# Designing a minibinder against an amphipathic helix of an archaeal methyltransferase-domain protein

This site posed a problem of mixed chemistry: a helical stripe of leucines and isoleucines ran between charged side chains, so a binder had to cover the greasy surface while accommodating its polar borders. The target was a methyltransferase type 11 domain-containing protein from Methanobacteriaceae, and the binder was a 76-residue, three-helix miniprotein. Every structure and change in binding described here came from computation, not measurement.

Target sequence: MHKTTHNKMKWFKDTYLNKNESLEILDVGSLDTSGKNFNYKSIFNENNWNYTGLDFQNGKNVDILVDDIYNWFEIEDNSYDVIISGQLFEHLEYFWLAMGEIERVLKPGGYCCIIAPSGGNKHGAADTDCYRFNEDGMKAIANYVDFEVLHISTNKDKEAHPWCDTCLVAKKEGINANTEEIEQRINNLEDKLDLILNKLNK

Starting binder: SRRANRILDQLDVQFDRQIDRLDADLSDAEKRQVLRAMARIVRDKRRAIARVTNPIHRAGLNGLMDSAQALVDQFS

Backbone model:
């Protein structure tokens, strides 16, 4: 984890979250390998907030260990108000499957913040390093799950090099979002079906 | 939902096309072709609707497909 990424996650918390609400917060890819307790838990530190770390590898800062990062059967639908993930998606061969699980477990009206590098060479370790995410890529993953895009930015500051992280802030629509408009459009199409039926009976 | 609206946009065009066909030709042959087109529309749109994440929108869209399928079934 980089200081610039940690600062951006703090900015997300300060900008979008209300400290007076009780919040359930899930950190996807929460395993702390820093050796110095450098993770996102301290950012989400209000007394009425509950931070939960999720990873498929056990260790520091992992509260939920999943067998499959692409299928979180341990977690019920609509369980969390806020879902964050940093420095994980670039390592996921099938990141859209993880995004599908994020959508499933995020409550309607909930917030999601995903931070991943836009640049930098392949990490020199033996781990998997599959992707870099520019702003169109972040928009695409939000659209994949029908999230409203609230913010996309890429950090090009000197301190962010070489990774220049891209940040997505997105929102799962409320259960009643656009329901009257959608219902009206459906009713208009039902009327067209009635017209087709009448013509077929002539 | 962006996905729900895209499905509705496509259905508006597809249903208008079938209305136009029947306005132009009420022969039994043309009616059979419209019924085949409606059946294909329902099959293809149920797959797209399954990816709509809002459950209220998904239920409404599937209800519309149930109505379209009932129309097709009436002439089977």
């Amino acid at each position: 984890m980089h200081k610039t990424t940690h600062n951006k996650m703090k900015w997300f918390k300060d900008t979008y979250l209300n400290k007076n609400e009780s919040l359930e917060i899930l950190d996807v890819g929460s395993l702390d390998t820093s050796g110095k307790n450098f993770n996102y838990k301290s950012i989400f530190n209000e007394n009425n907030w509950n931070y939960t770390g999720l990873d498929f590898q056990n260790g520091k800062n992992v509260d939920i260990l999943v067998d499959d990062i692409y299928n979180w059967f341990e977690i019920e639908d609509n369980s969390y108000d806020v879902i964050i993930s940093g420095q994980l998606f670039e390592h996921l061969e099938y990141f859209w499957l993880a995004m599908g699980e994020i959508e499933r477990v995020l409550k309607p009206g909930g917030y999601c913040c995903i931070i991943a590098p836009s640049g930098g060479n392949k990490h020199g370790a033996a781990d998997t390093d599959c992707y870099r995410f520019n702003e169109d890529g972040m928009k695409a993953i939000a659209n994949y799950v029908d999230f409203e895009v609230l913010h996309i930015s890429t950090n090009k500051d000197k301190e962010a090099h070489p990774w220049c992280d891209t940040c997505l802030v997105a929102k799962k629509e409320g259960i009643n979002a656009n329901t009257e408009e959608i219902e009206q459009r459906i009713n208009n199409l039902e009327d067209k079906l009635d017209l087709i039926l009448n013509k077929l009976n002539k | 939902s962006r996905r729900a609206n895209r499905i509705l946009d496509q259905l508006d065009v597809q249903f208008d096309r079938q209305i136009d066909r029947l306005d132009a030709d009420l022969s039994d042959a043309e009616k059979r072709q419209v019924l085949r087109a409606m059946a294909r529309i329902v099959r293809d749109k149920r797959r797209a609707i399954a990816r709509v994440t809002n459950p209220i929108h998904r239920a409404g869209l599937n209800g519309l497909m149930d109505s379209a399928q009932a129309l097709v079934d009436q002439f089977s």

Each mutant was made from the best design so far, the incumbent, and compared with it.

## The middle of the target helix

D12R replaced an aspartate in the binder's first helix that formed salt bridges with target Arg185 and Lys192. Predicted affinity turned out about the same, so the starting design stayed. The arginine gave up those bridges and sat near the like charge of Arg185, which suggested that this exposed ion pairing contributed little on balance.

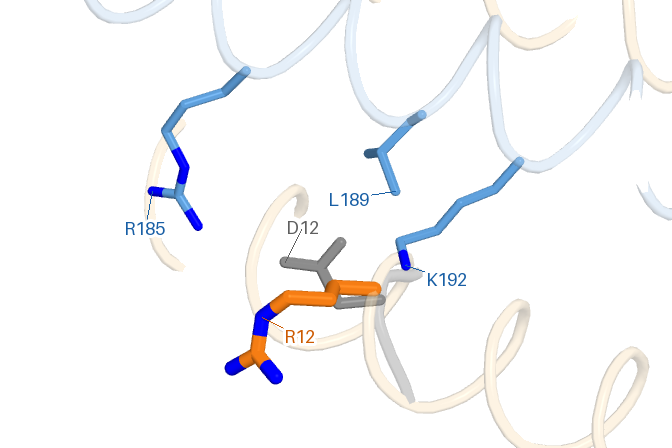
D12R beside target Arg185, Leu189 and Lys192, with the old side chain gray, the new one orange and target residues blue. Throughout, dashed lines are the polar contacts of just the one model drawn; the discussion ignores those that don't recur across predictions.

I19M changed a binder isoleucine that rested against target Lys192, Leu195 and Ile196. It seemed to leave modelled affinity intact and was not kept. Methionine reached the same residues, so a flexible hydrophobe apparently served as well as a branched one.

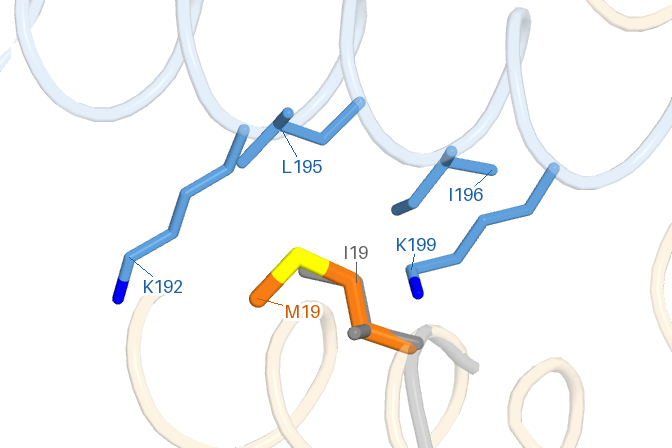
I19M with target Lys192, Leu195, Ile196 and Lys199.

## The start of the target helix and the preceding loop

G60E added a side chain in the binder's third helix, where glycine had only grazed target Ile186. Between incumbent and mutant, neither was predicted to bind better, and glycine stayed. The glutamate lay near target Glu183, where solvent may have softened the repulsion.

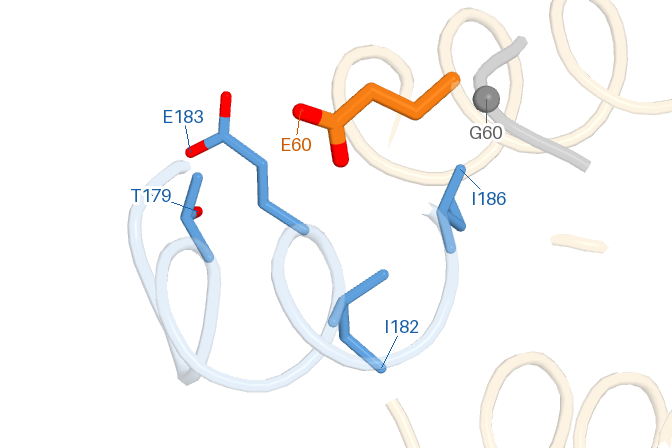
G60E with target Thr179, Ile182, Glu183 and Ile186.

I56V trimmed a binder residue lying against Ile175 in the target's loop. The computed consequence was preserved binding, and the incumbent stood. Valine still touched Ile175, so the extra methyl group was probably dispensable.

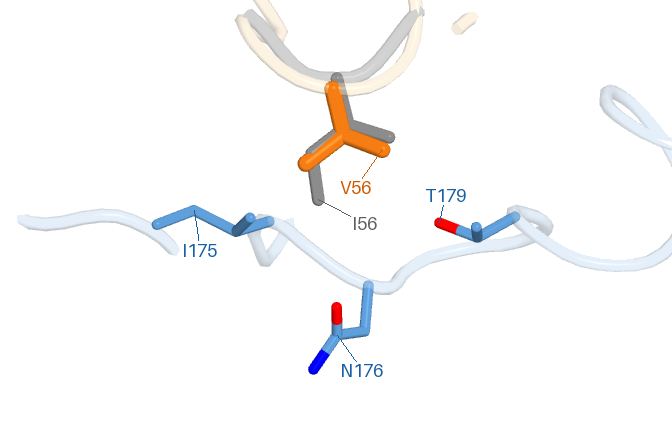
I56V with target Ile175, Asn176 and Thr179.

N5E replaced an asparagine in the binder's first helix that hydrogen-bonded to target Arg185. With it in place, the target was predicted to be engaged better, and this mutant became the incumbent. Glu5 hydrogen-bonded to target Asn178 despite the nearby negative charge of Glu181, and binder Arg51 gained a hydrogen bond to the backbone of target Tyr144. A longer polar side chain may simply have been better placed to find partners here.

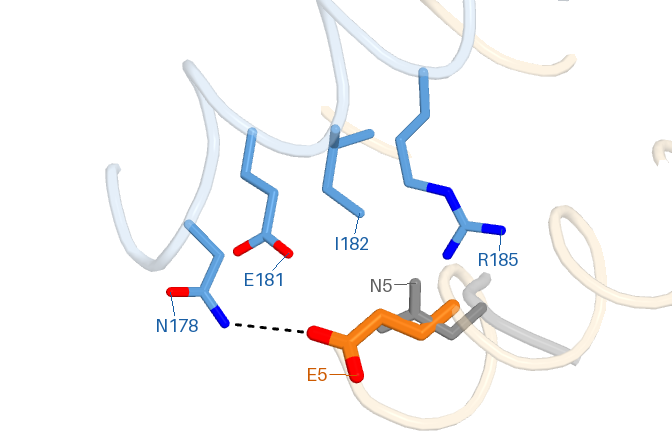
N5E with target Asn178, Glu181, Ile182 and Arg185.

## The polar borders of the stripe

S67V removed a hydroxyl in the binder's third helix that hydrogen-bonded to target Glu190. Predicted affinity came out essentially unchanged, and serine was retained. Valine leaned on target Leu193 instead, plausibly trading a polar contact for a nonpolar one of similar worth.

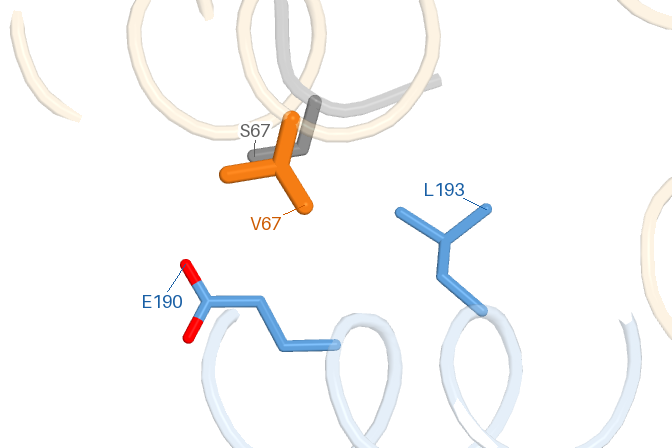
S67V with target Glu190 and Leu193.

E5Q neutralized the binder glutamate that bonded to target Asn178 and sat near Glu181. Modelled affinity seemed unaffected, so Glu5 remained. Glutamine hydrogen-bonded to target Glu181 and Arg185 instead. The earlier gain therefore probably owed more to length and hydrogen bonding than to negative charge or one particular partner.

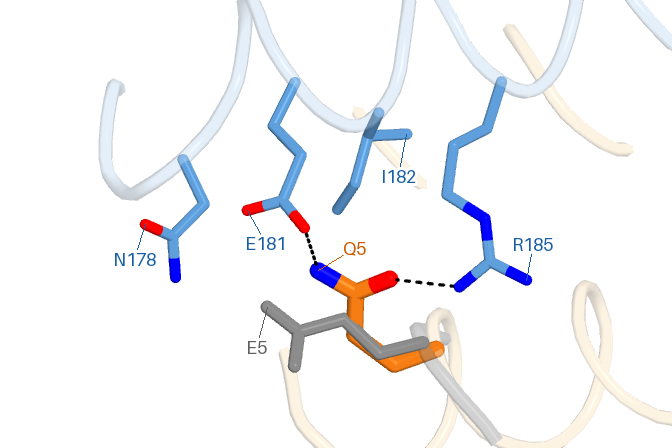
E5Q with target Asn178, Glu181, Ile182 and Arg185.

G60F put an aromatic ring on the binder glycine that skimmed target Ile186. The prediction favored neither incumbent nor mutant, and the substitution was dropped. Phenylalanine lay against target Thr179, Glu183 and Ile186, while binder Leu26 and Lys31 lost contacts at the helix's far end. With glycine, glutamate and phenylalanine all comparable, this position looked permissive.

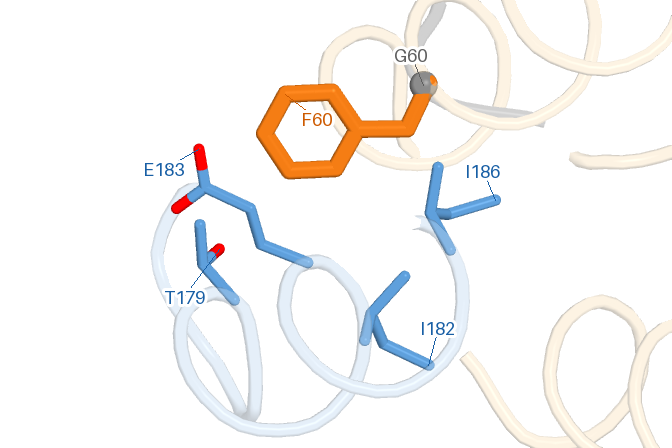
G60F with target Thr179, Ile182, Glu183 and Ile186.

## The C-terminal end and the hydrophobic face

F75Y added a hydroxyl to a binder ring that covered target Leu197 and Leu200. The predicted result was preserved binding, leaving the incumbent in place. Tyrosine kept that packing and hydrogen-bonded to target Asn201, but an exposed bond competes with water and may have added little.

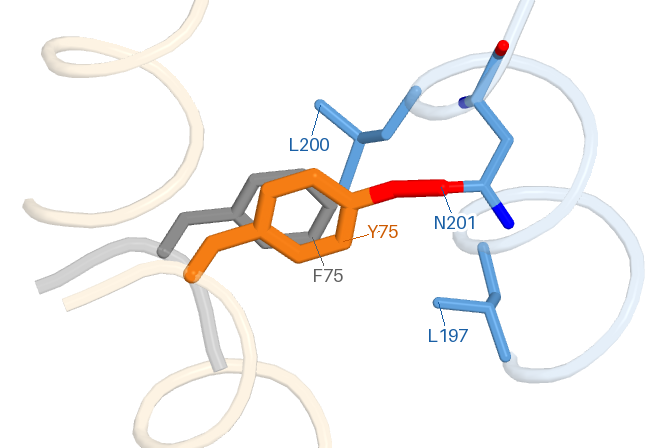
F75Y with target Leu197, Leu200 and Asn201.

K31W replaced a lysine in the binder's second helix that touched target Leu200 and hydrogen-bonded to the backbones of Leu200 and Lys202. The mutant was expected to engage the target about as well as the incumbent, and was not adopted. Tryptophan kept the packing and the bond to Leu200 but lost the one to Lys202, suggesting that a positive charge was optional here.

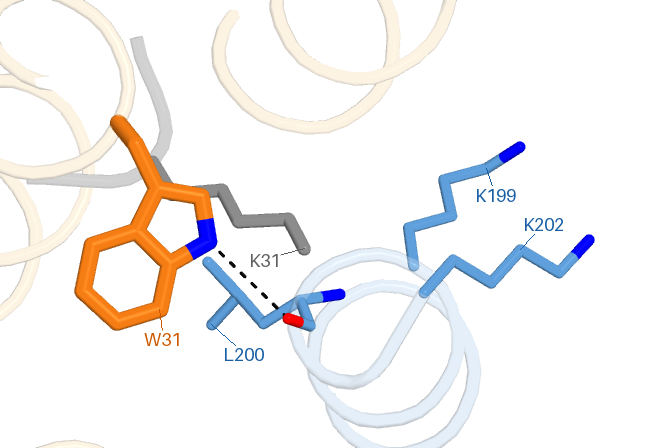
K31W with target Lys199, Leu200 and Lys202.

L61R introduced a charge in the binder's third helix, where leucine sat against target Ile186. Predicted affinity turned out far lower, and leucine stayed. The mutant could not be placed reliably on the target, so its contacts offered no explanation. Most likely, a bulky, strongly hydrated guanidinium group was a poor fit for the hydrophobic stripe.

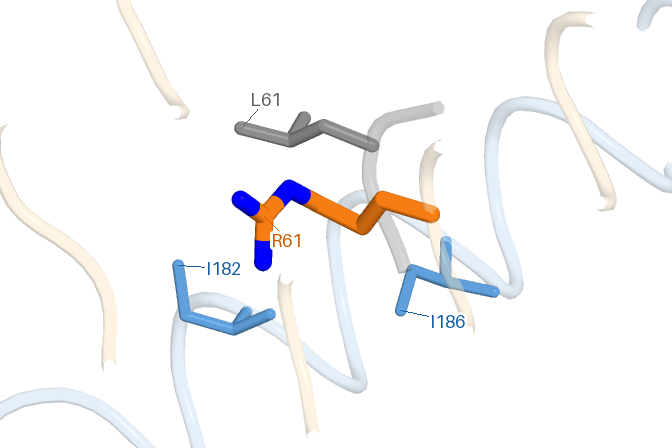
L61R with target Ile182 and Ile186.

L35M exchanged a leucine in the binder's second helix that touched target Leu200. It appeared to leave computed affinity intact, and the incumbent held. Methionine also met Leu200, consistent with a position that made few demands on shape.

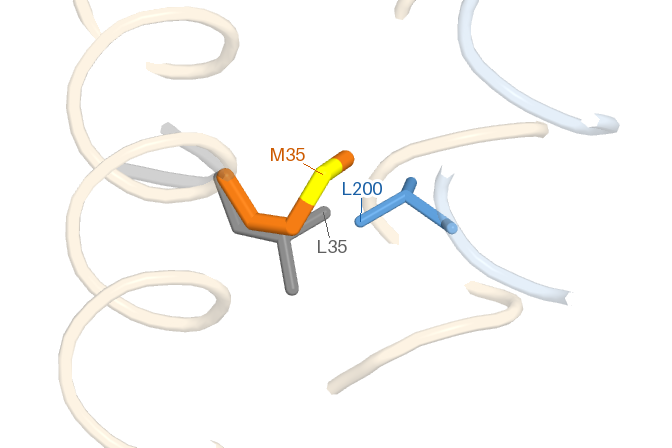
L35M with target Leu200.

## The binder's N-terminus and the interface rim

R3S shortened a binder arginine that hydrogen-bonded to the backbones of target Asn143 and Tyr144, and through its own backbone to Asp146. Of the two designs, the better predicted binder was the mutant, which became the incumbent, now carrying R3S/N5E. Ser3 kept the backbone bond and added a side-chain bond to Asp146. Binder Thr53 also gained a bond to Asp146, while Ser1 lost its own. A compact hydroxyl may have organized this polar patch at less cost than immobilizing a long arginine.

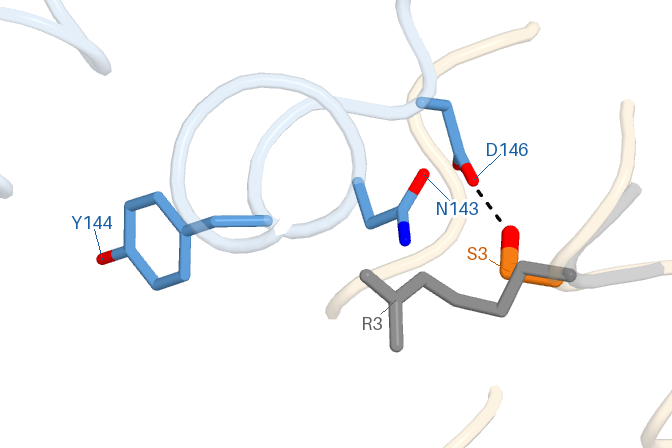
R3S with target Asn143, Tyr144 and Asp146.

E5L put a hydrophobe in place of the binder glutamate bonded to target Asn178. The computed consequence was greatly weakened binding, and Glu5 was kept. Leucine pressed against target Asn178, Glu181 and Ile182, while binder Leu8 lost contact with Ile182, and Leu11 and Phe15 with Leu189. Unlike asparagine, glutamate or glutamine, its side chain offered no hydrogen bond, and it apparently shifted the first helix away from part of the stripe.

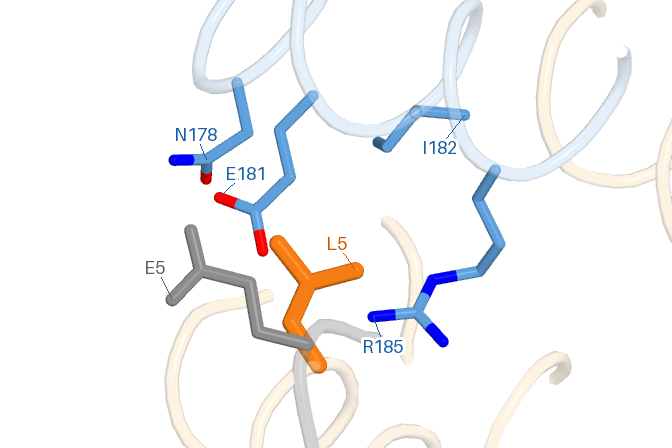
E5L with target Asn178, Glu181, Ile182 and Arg185.

L35N placed a polar amide at a binder leucine that, in this incumbent, only brushed target Leu200. The target was predicted to be engaged about equally well, so nothing changed hands. Asparagine was just as marginal, and neighboring binder Val34 picked up contact with Leu200. Since methionine had also been tolerated, the position was probably peripheral.

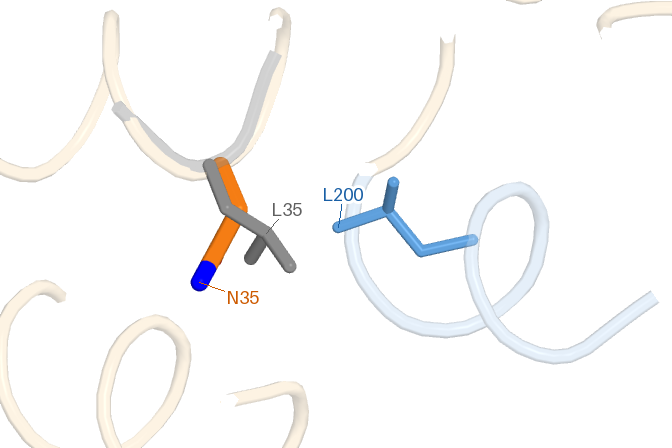
L35N with target Leu200.

D9E lengthened a binder aspartate that formed a salt bridge with target Arg185. Predicted affinity turned out much the same, and aspartate stayed. Glutamate made only slight contact with Arg185, again suggesting that an individual surface ion pair was expendable.

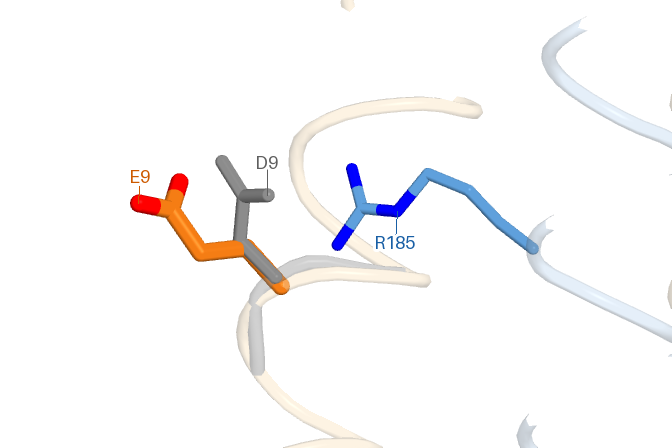
D9E with target Arg185.

## What this target wants from a binder

The best design overall was the R3S/N5E mutant, which had a confidently modelled interface and was predicted to bind far better than the starting design.

Final binder: SRSAERILDQLDVQFDRQIDRLDADLSDAEKRQVLRAMARIVRDKRRAIARVTNPIHRAGLNGLMDSAQALVDQFS

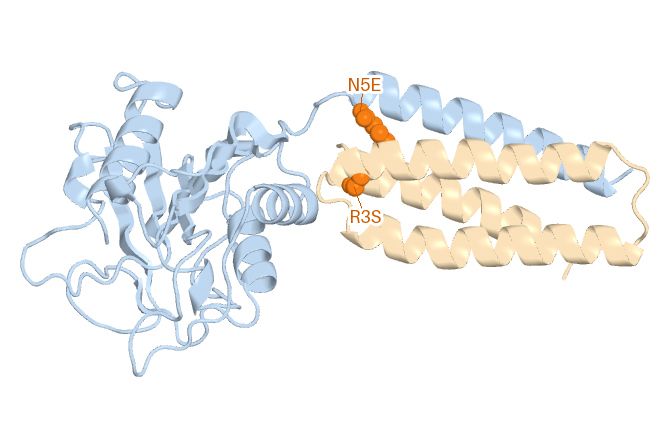
The final complex, with the target pale blue, the binder pale orange and the side chains that differ from the start shown as orange spheres.

The modelled interface rested on hydrophobic cover for the target's stripe from Ile182 to Leu200. Binder Leu8, Leu11, Phe15, Ile19 and Leu22 lined one side, and Leu61, Leu64, Ala68, Leu71 and Phe75 the other. Most of these were never varied, so their importance was inferred from structure. The predictions favored keeping leucine at binder position 61 against target Ile186, and accepted similar side chains at 19, 56 and 75.

The gains came at polar spots near the binder's N-terminus. The predictions favored serine over arginine at position 3, beside target Asp146, and a long hydrogen-bonding side chain, glutamate or glutamine, at position 5 among target Asn178, Glu181 and Arg185. Binder positions 9, 12, 31, 35, 60 and 67 tolerated the substitutions tried, without rewarding extra bulk or altered charge. What the predictions argued for avoiding was a mismatch in chemistry: arginine on the hydrophobic stripe at position 61, or leucine in the polar cluster at position 5.